How does an antibody grip a surface where positive and negative charges lie close together, flanked by small polar side chains and a few hydrophobic ones? This site on a transcription elongation factor from Caldivirga combines arginine-bearing loops, a serine-rich loop and a helix of mixed charge. Any charged group that loses its water on binding needs a suitable partner in return.

Target sequence: MATLRYRCPYCGTRLTMISGGDELMVGCSKCGIYVIVNIDDALREVDSNVSSESVEKALARVMYKKYLMYSVKAMAVRESAKSINNSPQGR

Starting antibody Fv: VH: EVQLVESGGGLVKPGGSLRLSCAASGFTLSDEEMHWVRQTPEKRLEWVATISSLLGKTYFPDSVKGRFTISRDNAKNSLYLQMNSLRAEDTAVYYCARLDTGDVPPEGRDKEVWGQGTTVTVSS VL: DIVMTQTPLSLSVTPGQPASISCKSSQRYKLKKKNNYLNWYLQKPGQSPQLLIYYVSNRDSGVPDRFSGSGSGTDFTLKISRVEAEDVGVYYCMQEYRGLYTFGGGTKVEIK

The two are predicted to dock like this:
């Protein structure tokens, strides 16, 4: 598990990145919003980018971008439905 | 209060070994990338070790690679530097640190944290 | 490994006068990608190093605006518009490249 230096744009809590099996997850525990991807796919995206960062920092950046895109959609669904019936956990 | 406290420094002969410790408080050490940085008597700063949080990857400059190892003990919230085959040029004040480097696009980043240092002297 | 060349090695400055410190990186083949991961640190006498500037030009919180950073590629500069007595100490640049960290050799700033 890693506590990222990136923060959730909705609550300001630092995001958490977790690996398990072949999956990589990033999310905000306070908002209950999570993005899950295949770790090898995320690592390939890191490899395709030229960066002076370490692998884990570059991975955190890739996952932060995915969280930002997903969290906008997840929050929009929550505000219109006012429920968690549409599963807020990431895809 | 976020704090790092180093210990374990001392006098050691060339070829000897020494283990440095760094106790963290105010944050969970294993959730952060952690570093060792040393300052020579000539006041040069030299990075000597990194351990990443999620993957536990370790990084070392060529000057210490193969001689130094970095580890942590989550139960004790502590970071360690094992130094083997010590040389006179390893004489320095050793700091543990939580550095904040690389691309930092979001606002509200946490402050860097440095300990006060522990002194290692390698002398015959 | 990256070599960071810092100039000058020392400065003796009249209070209120400007100061400028240069840092040059040996990592040349990354210039076209805007690899600007460069920090500046001040170590005051008897203290641990403290961050002044991150990511080339951003002041850390609480750092006075008389400190400014600039540069790109391999050439970076720290400027102090008006040196004050509390600015005495040793200044270091530092660059990270793919998990490897390199400090400059340091610039000692003194008041004359």
């Amino acid at each position: 598990m890693a506590t990222l230096r990136y923060r959730c744009p909705y609550c300001g809590t630092r995001l958490t990145m977790i690996s398990g099996g072949d999956e990589l997850m990033v999310g905000c525990s306070k908002c209950g919003i999570y993005v899950i991807v295949n770790i090898d796919d995320a690592l390939r995206e890191v490899d395709s980018n030229v960066s002076s960062e370490s692998v884990e920092k570059a991975l955190a950046r890739v996952m932060y971008k995915k969280y930002l895109m997903y969290s906008v959609k997840a929050m929009a669904v929550r505000e219109s439905a006012k429920s968690i019936n549409n599963s807020p956990q990431g895809r | 209060e976020v704090q790092l406290v180093e210990s374990g420094g001392g006098l050691v002969k060339p070829g000897g070994s020494l283990r440095l410790s760094c106790a963290a408080s105010g944050f969970t050490l294993s959730d952060e990338e952690m570093h060792w940085v040393r300052q020579t008597p000539e006041k040069r700063l030299e990075w000597v070790a990194t351990i990443s949080s999620l993957l536990g990857k370790t990084y070392f400059p060529d000057s210490v690679k193969g001689r130094f190892t970095i580890s942590r003990d989550n139960a004790k919230n502590s970071l360690y530097l094992q130094m083997n085959s010590l040389r006179a040029e390893d004489t320095a004040v050793y700091y543990c640190a939580r550095l904040d480097t690389g691309d930092v696009p979001p606002e509200g980043r946490d402050k860097e944290v440095w300990g006060q240092g522990t002194t290692v002297t390698v002398s015959s | 490994d990256i070599v960071m060349t810092q100039t000058p090695l020392s400065l003796s400055v009249t209070p209120g006068q400007p100061a400028s410190i240069s840092c040059k990186s040996s990592q040349r083949y990354k210039l076209k990608k805007k690899n600007n991961y460069l920090n500046w640190y001040l170590q005051k006498p008897g203290q641990s190093p403290q961050l002044l500037i991150y990511y080339v030009s951003n002041r850390d919180s609480g750092v006075p605006d008389r400190f400014s950073g600039s540069g790109s590629g391999t050439d970076f500069t720290l400027k102090i518009s008006r040196v004050e007595a509390e600015d005495v100490g040793v200044y270091y640049c530092m660059q990270e490249y793919r998990g490897l960290y390199t400090f400059g050799g340091g610039t000692k700033v003194e008041i004359k």

Binder residues carry H: for the heavy chain or L: for the light chain, and target residues have no prefix. Numbering runs sequentially along each chain. All structures and shifts in binding are computed, and none has been checked by experiment. Each mutant is built from and compared with the current lead, initially the starting design.

What happens when H:L54F in CDR-H2 is combined with H:P106V in CDR-H3?

Prediction: The modelled interaction gets much weaker. H:L54 nestles among M1, M17, I18, S19 and E56, while H:P106 has no lasting target contact. The mutant cannot be placed reliably, so its contacts are unknown. The phenyl ring may fit poorly, or losing proline may loosen CDR-H3.

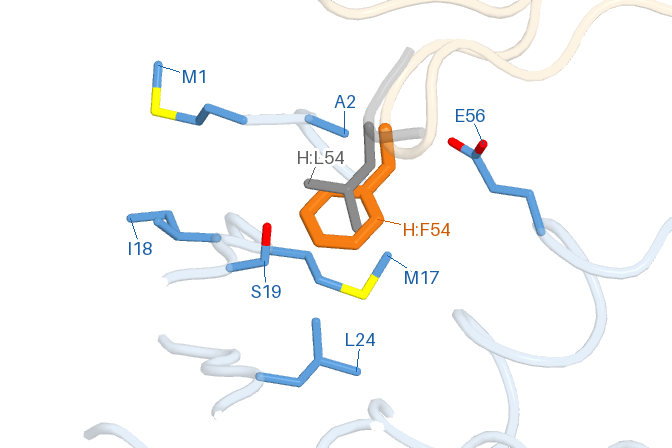
H:L54F near M1, M17, I18, S19 and E56, with the old side chain gray, the new one orange and target residues blue. Throughout, dashed lines are the polar contacts of just the one model drawn; the text counts only contacts that most of the models share.

What does H:S53N do in CDR-H2?

Prediction: Binding is essentially unchanged, and the lead stays. Serine touches A2 and hydrogen-bonds to E56, whereas asparagine bonds to the T3 backbone. H:D31 gains a backbone hydrogen bond to R14, H:L54 trades M1 and M17 for L4, and H:S52 loses its packing against E56. Gains and losses appear to cancel.

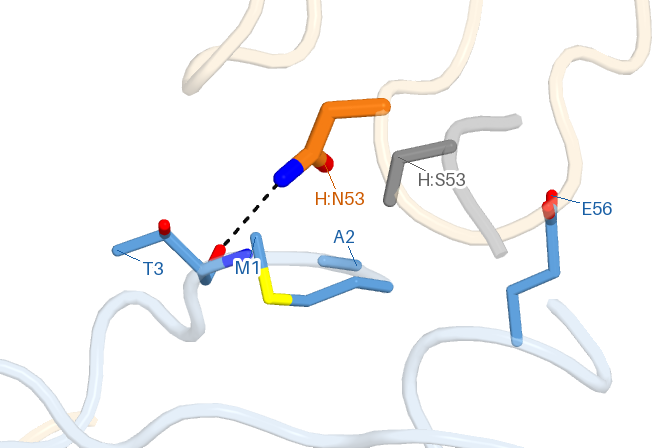
H:S53N with M1, A2, T3 and E56.

How does H:S52R in CDR-H2 fare alongside L:E96T in CDR-L3?

Prediction: The mutant is predicted to bind far worse. H:S52 hydrogen-bonds to E56, and L:E96 pairs with K57 and bonds to the S54 backbone. No dependable complex emerges. Threonine cannot keep the salt bridge, and arginine may crowd a space that suits serine.

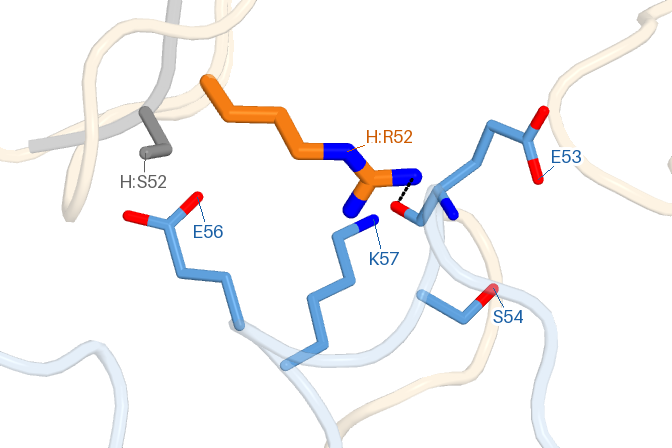
H:S52R with E53, S54, E56 and K57.

What follows from H:D31L in CDR-H1 and H:P105L in CDR-H3?

Prediction: Much weaker binding is expected. H:D31 hydrogen-bonds to T3, and H:P105 rests against Y6. Where the leucines would sit is uncertain. An exposed hydrophobic group or a less rigid loop could be responsible.

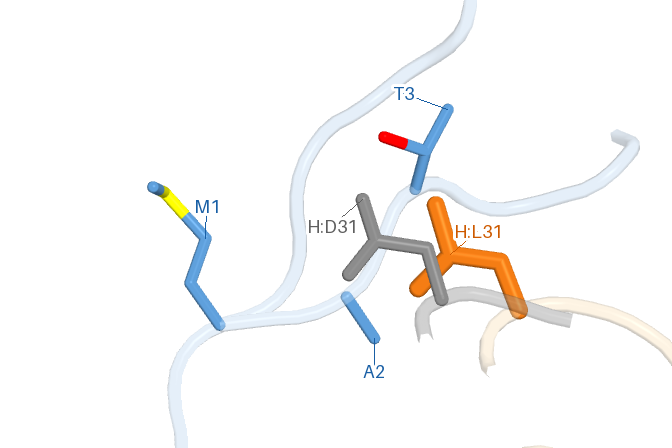
H:D31L with M1, A2 and T3.

What about L:K30A in CDR-L1 with L:Y101D in CDR-L3?

Prediction: The modelled interaction weakens sharply. L:K30 has no regular target partner, but L:Y101 hydrogen-bonds to K57. Aspartate suits lysine in charge yet may fall short of it, though the mutant offers no reliable structure to check this.

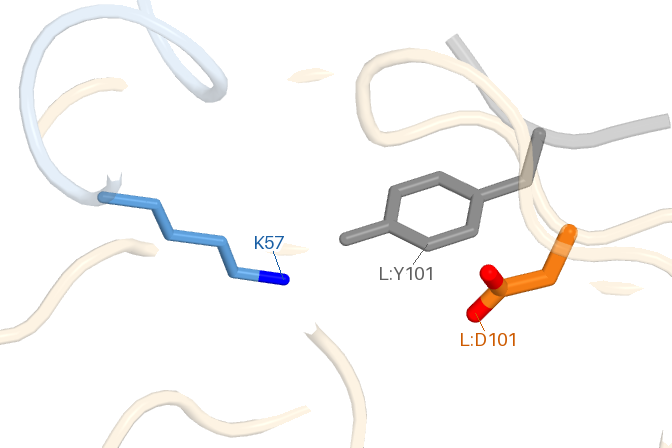
L:Y101D with K57.

How do H:L99V in CDR-H3 and L:N35D in CDR-L1 affect binding?

Prediction: This pair is predicted to bind worse. The H:L99 backbone hydrogen-bonds to R5, and L:N35 lies against S52. The new arrangement is unresolved. Branched valine might shift the backbone, or the added negative charge might sit badly near E53.

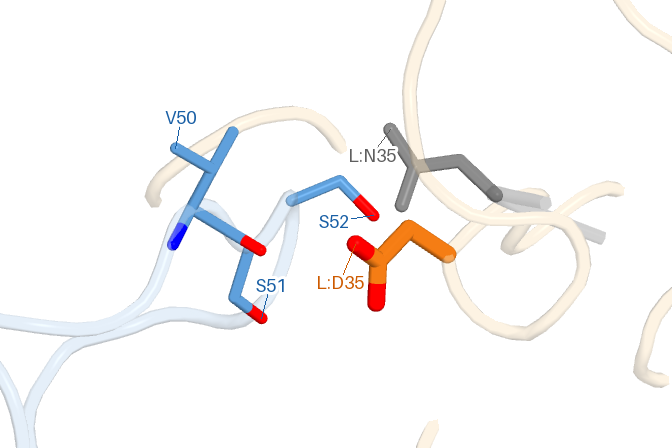
L:N35D with V50, S51 and S52.

Does shortening an acid in CDR-H1 with H:E32D matter?

Prediction: Modelled binding stays about level, and the substitution is dropped. Aspartate keeps the salt bridge to R14 and adds one to R5. However, H:S52 and H:S53 give up contacts with E56, and H:L54 leaves M1, which may offset the gain.

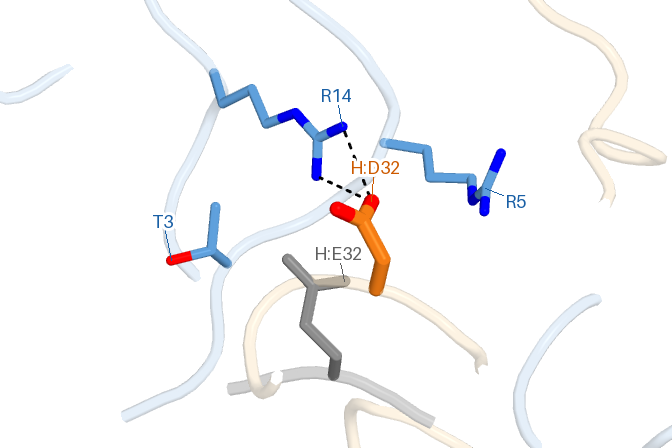
H:E32D with T3, R5 and R14.

What if H:L54F is paired with H:G108F in CDR-H3?

Prediction: The mutant is predicted to bind far more weakly. In the lead, H:L54 occupies the patch around M17, and the H:G108 backbone bonds to R7. The mutant's contacts cannot be assigned. Both mutants containing H:L54F fare badly, which casts suspicion on that substitution without isolating it.

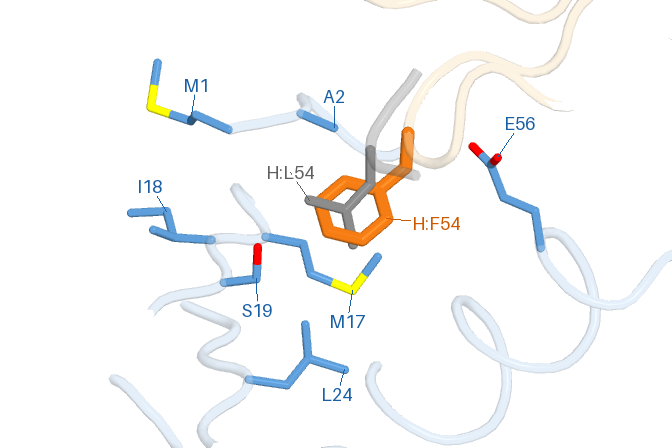
H:L54F with M1, M17, I18, S19 and E56.

What comes of H:D31G and H:E33D together in CDR-H1?

Prediction: The modelled interaction gets stronger, and this mutant becomes the current lead. Glycine keeps the backbone-to-backbone bond with T3 but loses aspartate's other hydrogen bond there. The shorter H:D33 gives up the salt bridge to K57. Elsewhere, H:Y59 now touches and hydrogen-bonds to E56, while H:S53 releases E56 and H:L54 leaves M1. The loops may settle more comfortably, but these contacts do not clearly explain the gain, and neither substitution can be credited alone.

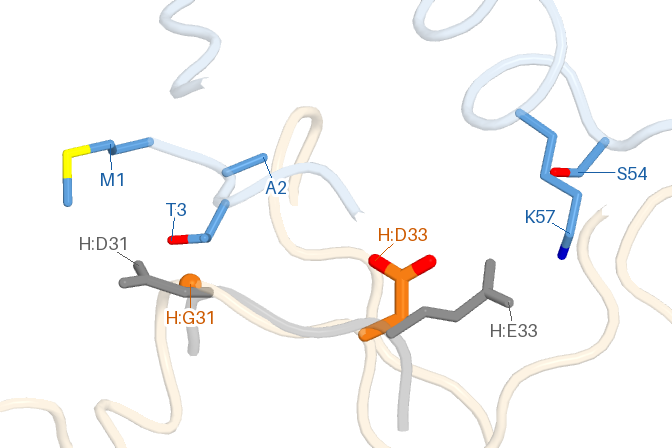
H:D31G and H:E33D with A2, T3, S54 and K57.

How does this lead respond to H:K57R in CDR-H2 plus H:G108F?

Prediction: It is predicted to bind more tightly, and both substitutions carry forward. H:K57 only grazes E56, whereas arginine lies against it and forms a salt bridge. H:G108 skims R5 and R7, whereas phenylalanine sits against Y6, R7 and Y64. The H:G31 backbone switches from T3 to R14, and H:L54 exchanges A2 for L4 and A60.

Charge pairing and aromatic packing could each contribute. That H:F108 is accommodated here also points toward H:L54F as the earlier problem, although the background differs.

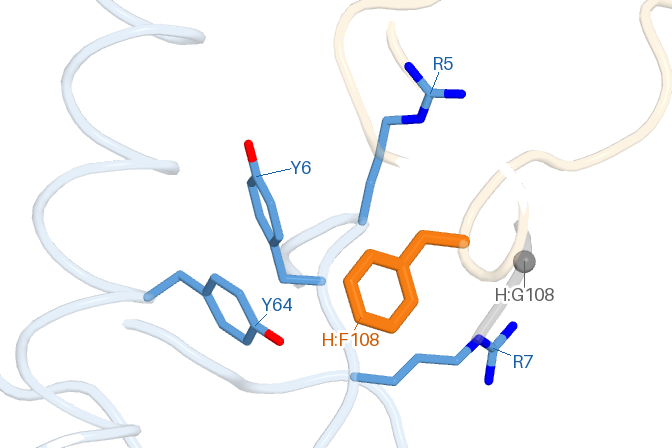
H:G108F with R5, Y6, R7 and Y64.

What does L:E96D do on its own?

Prediction: Binding is expected to be far weaker. L:E96 forms a salt bridge with K57 in the current lead, and the aspartate version finds no convincing placement. Since the charge is kept and only a methylene is removed, reach and geometry probably matter. This also fits the earlier mutant containing L:E96T.

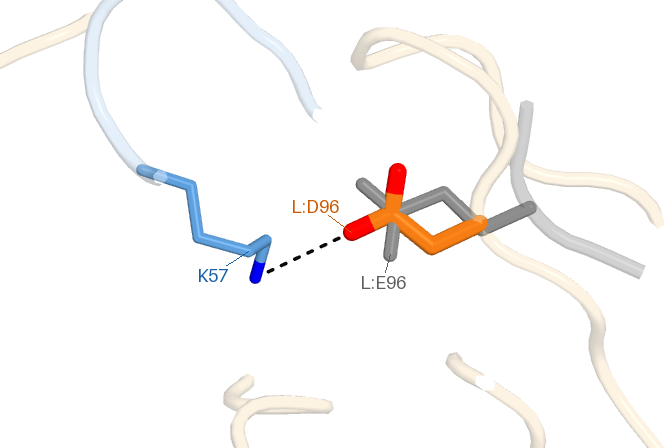
L:E96D with K57.

What is the effect of H:L55Q and H:Y59F in CDR-H2?

Prediction: The modelled interaction gets far weaker. Both original residues press against E56, and H:Y59 also hydrogen-bonds to it. Phenylalanine lacks the hydroxyl, and glutamine makes a nonpolar contact surface polar. Either could be costly, but the new geometry is too uncertain to say.

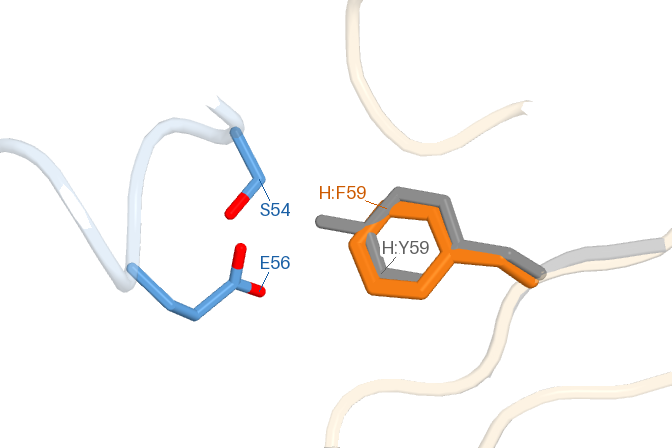
H:Y59F with S54 and E56, the mutant laid onto the earlier design's pose.

How do L:Y97L and L:R98F fare in CDR-L3?

Prediction: The pair is predicted to bind much worse. Both original residues contact S52, while L:R98 also touches E53 and hydrogen-bonds to the backbone of S51 and S52. No trustworthy structure results. Purely hydrophobic side chains plausibly suit this polar loop poorly.

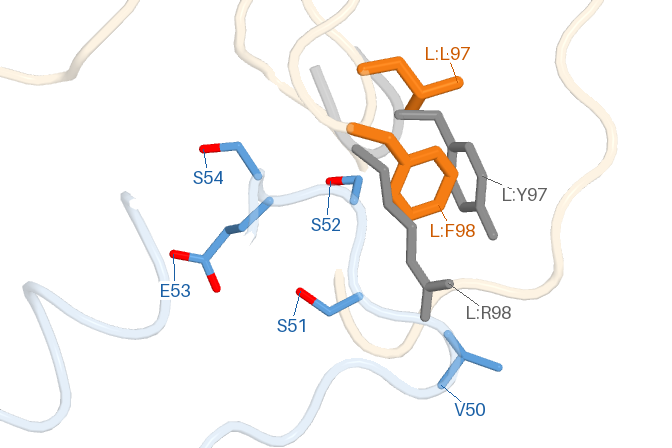
L:Y97L and L:R98F with V50, S51, S52, E53 and S54.

What does adding a charge to CDR-L1 with L:L31K do?

Prediction: Computed binding hardly changes, and the lead is retained. Leucine touches S51, while lysine finds no lasting partner, suggesting that this contact contributes little.

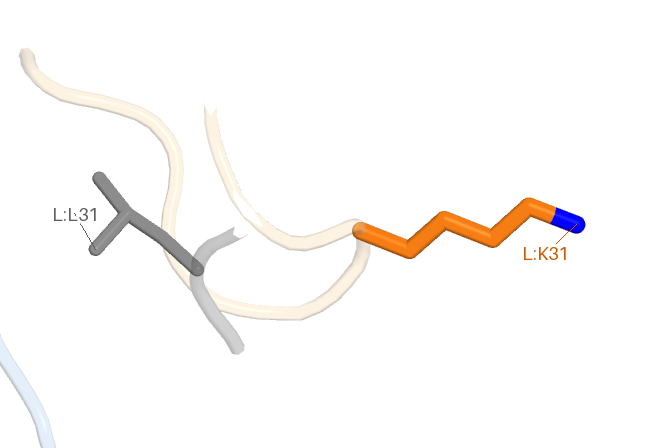
L:L31K, with the old binder laid onto the new pose and no target residue near enough to draw.

And the neighbouring substitution, L:K32W?

Prediction: The mutant is predicted to bind more weakly. Lysine hydrogen-bonds to the S48 backbone and lies along V50. Tryptophan keeps neither contact, perhaps because its rigid ring cannot follow the path of a slender, flexible chain.

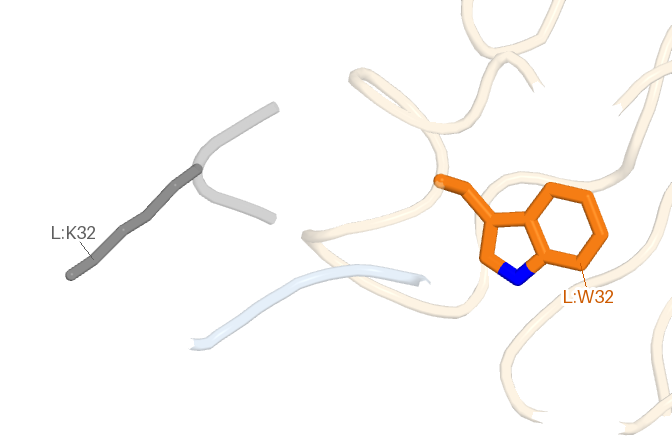
L:K32W, with the old binder laid onto the new pose and no target residue near enough to draw.

What does H:S53N do in the current lead?

Prediction: The modelled interaction gets stronger, and the substitution is kept. Serine now only brushes A2 and T3, while asparagine hydrogen-bonds to the T3 backbone. In the starting design, that same bond came at the price of serine's bonds to E56. Those are already gone here, which may explain why a neutral exchange becomes a gain.

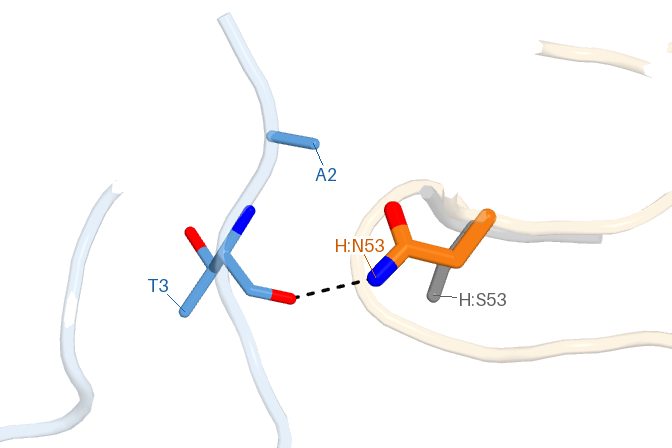
H:S53N with A2 and T3.

The best design of the series carries H:D31G, H:E33D, H:S53N, H:K57R and H:G108F, with the light chain unchanged. It is predicted to bind far better than the start, and confidence in its modelled interface is moderate.

Its sequence: VH: EVQLVESGGGLVKPGGSLRLSCAASGFTLSGEDMHWVRQTPEKRLEWVATISNLLGRTYFPDSVKGRFTISRDNAKNSLYLQMNSLRAEDTAVYYCARLDTGDVPPEFRDKEVWGQGTTVTVSS VL: DIVMTQTPLSLSVTPGQPASISCKSSQRYKLKKKNNYLNWYLQKPGQSPQLLIYYVSNRDSGVPDRFSGSGSGTDFTLKISRVEAEDVGVYYCMQEYRGLYTFGGGTKVEIK

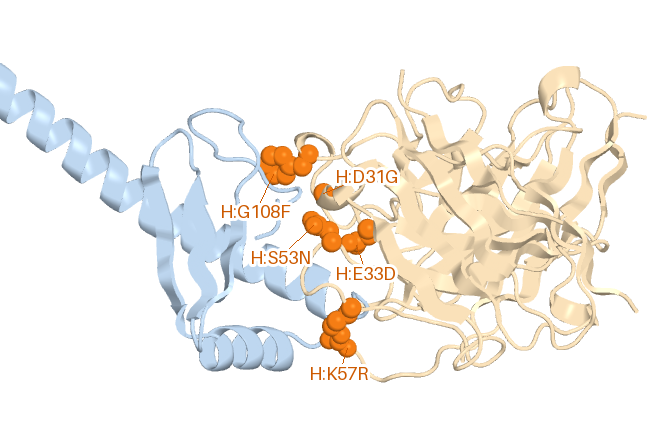
The whole final complex, with the target pale blue, the binder pale orange and side chains that differ from the start as orange spheres.

The predictions favor a CDR-H2 that surrounds E56, with arginine at H:57 for a salt bridge, tyrosine at H:59 for a hydrogen bond, and H:S52 and H:L55 for close packing. Leucine suits H:54, against L4, M17 and A60. Asparagine at H:53 reaches the T3 backbone, and helps in a background that includes the smaller H:G31 and H:D33. The target's arginines are met by acids, H:D100 and H:D103 at R5, and H:E32 and H:D110 at R14, while an aromatic ring at H:108 covers Y6, R7 and Y64.

On the light chain, the predictions favor full-length glutamate at L:96 and tyrosine at L:101 facing K57. Side chains able to both pack and hydrogen-bond suit the serine-rich loop, as at L:K32, L:N35, L:Y37, L:Y97 and L:R98. The clearest things to avoid are shortening L:E96 and putting tryptophan at L:32. With less certainty, since they appear only in paired substitutions, the predictions also disfavor extra bulk at H:52 or H:54 and the removal of polar groups from H:Y59 or CDR-L3.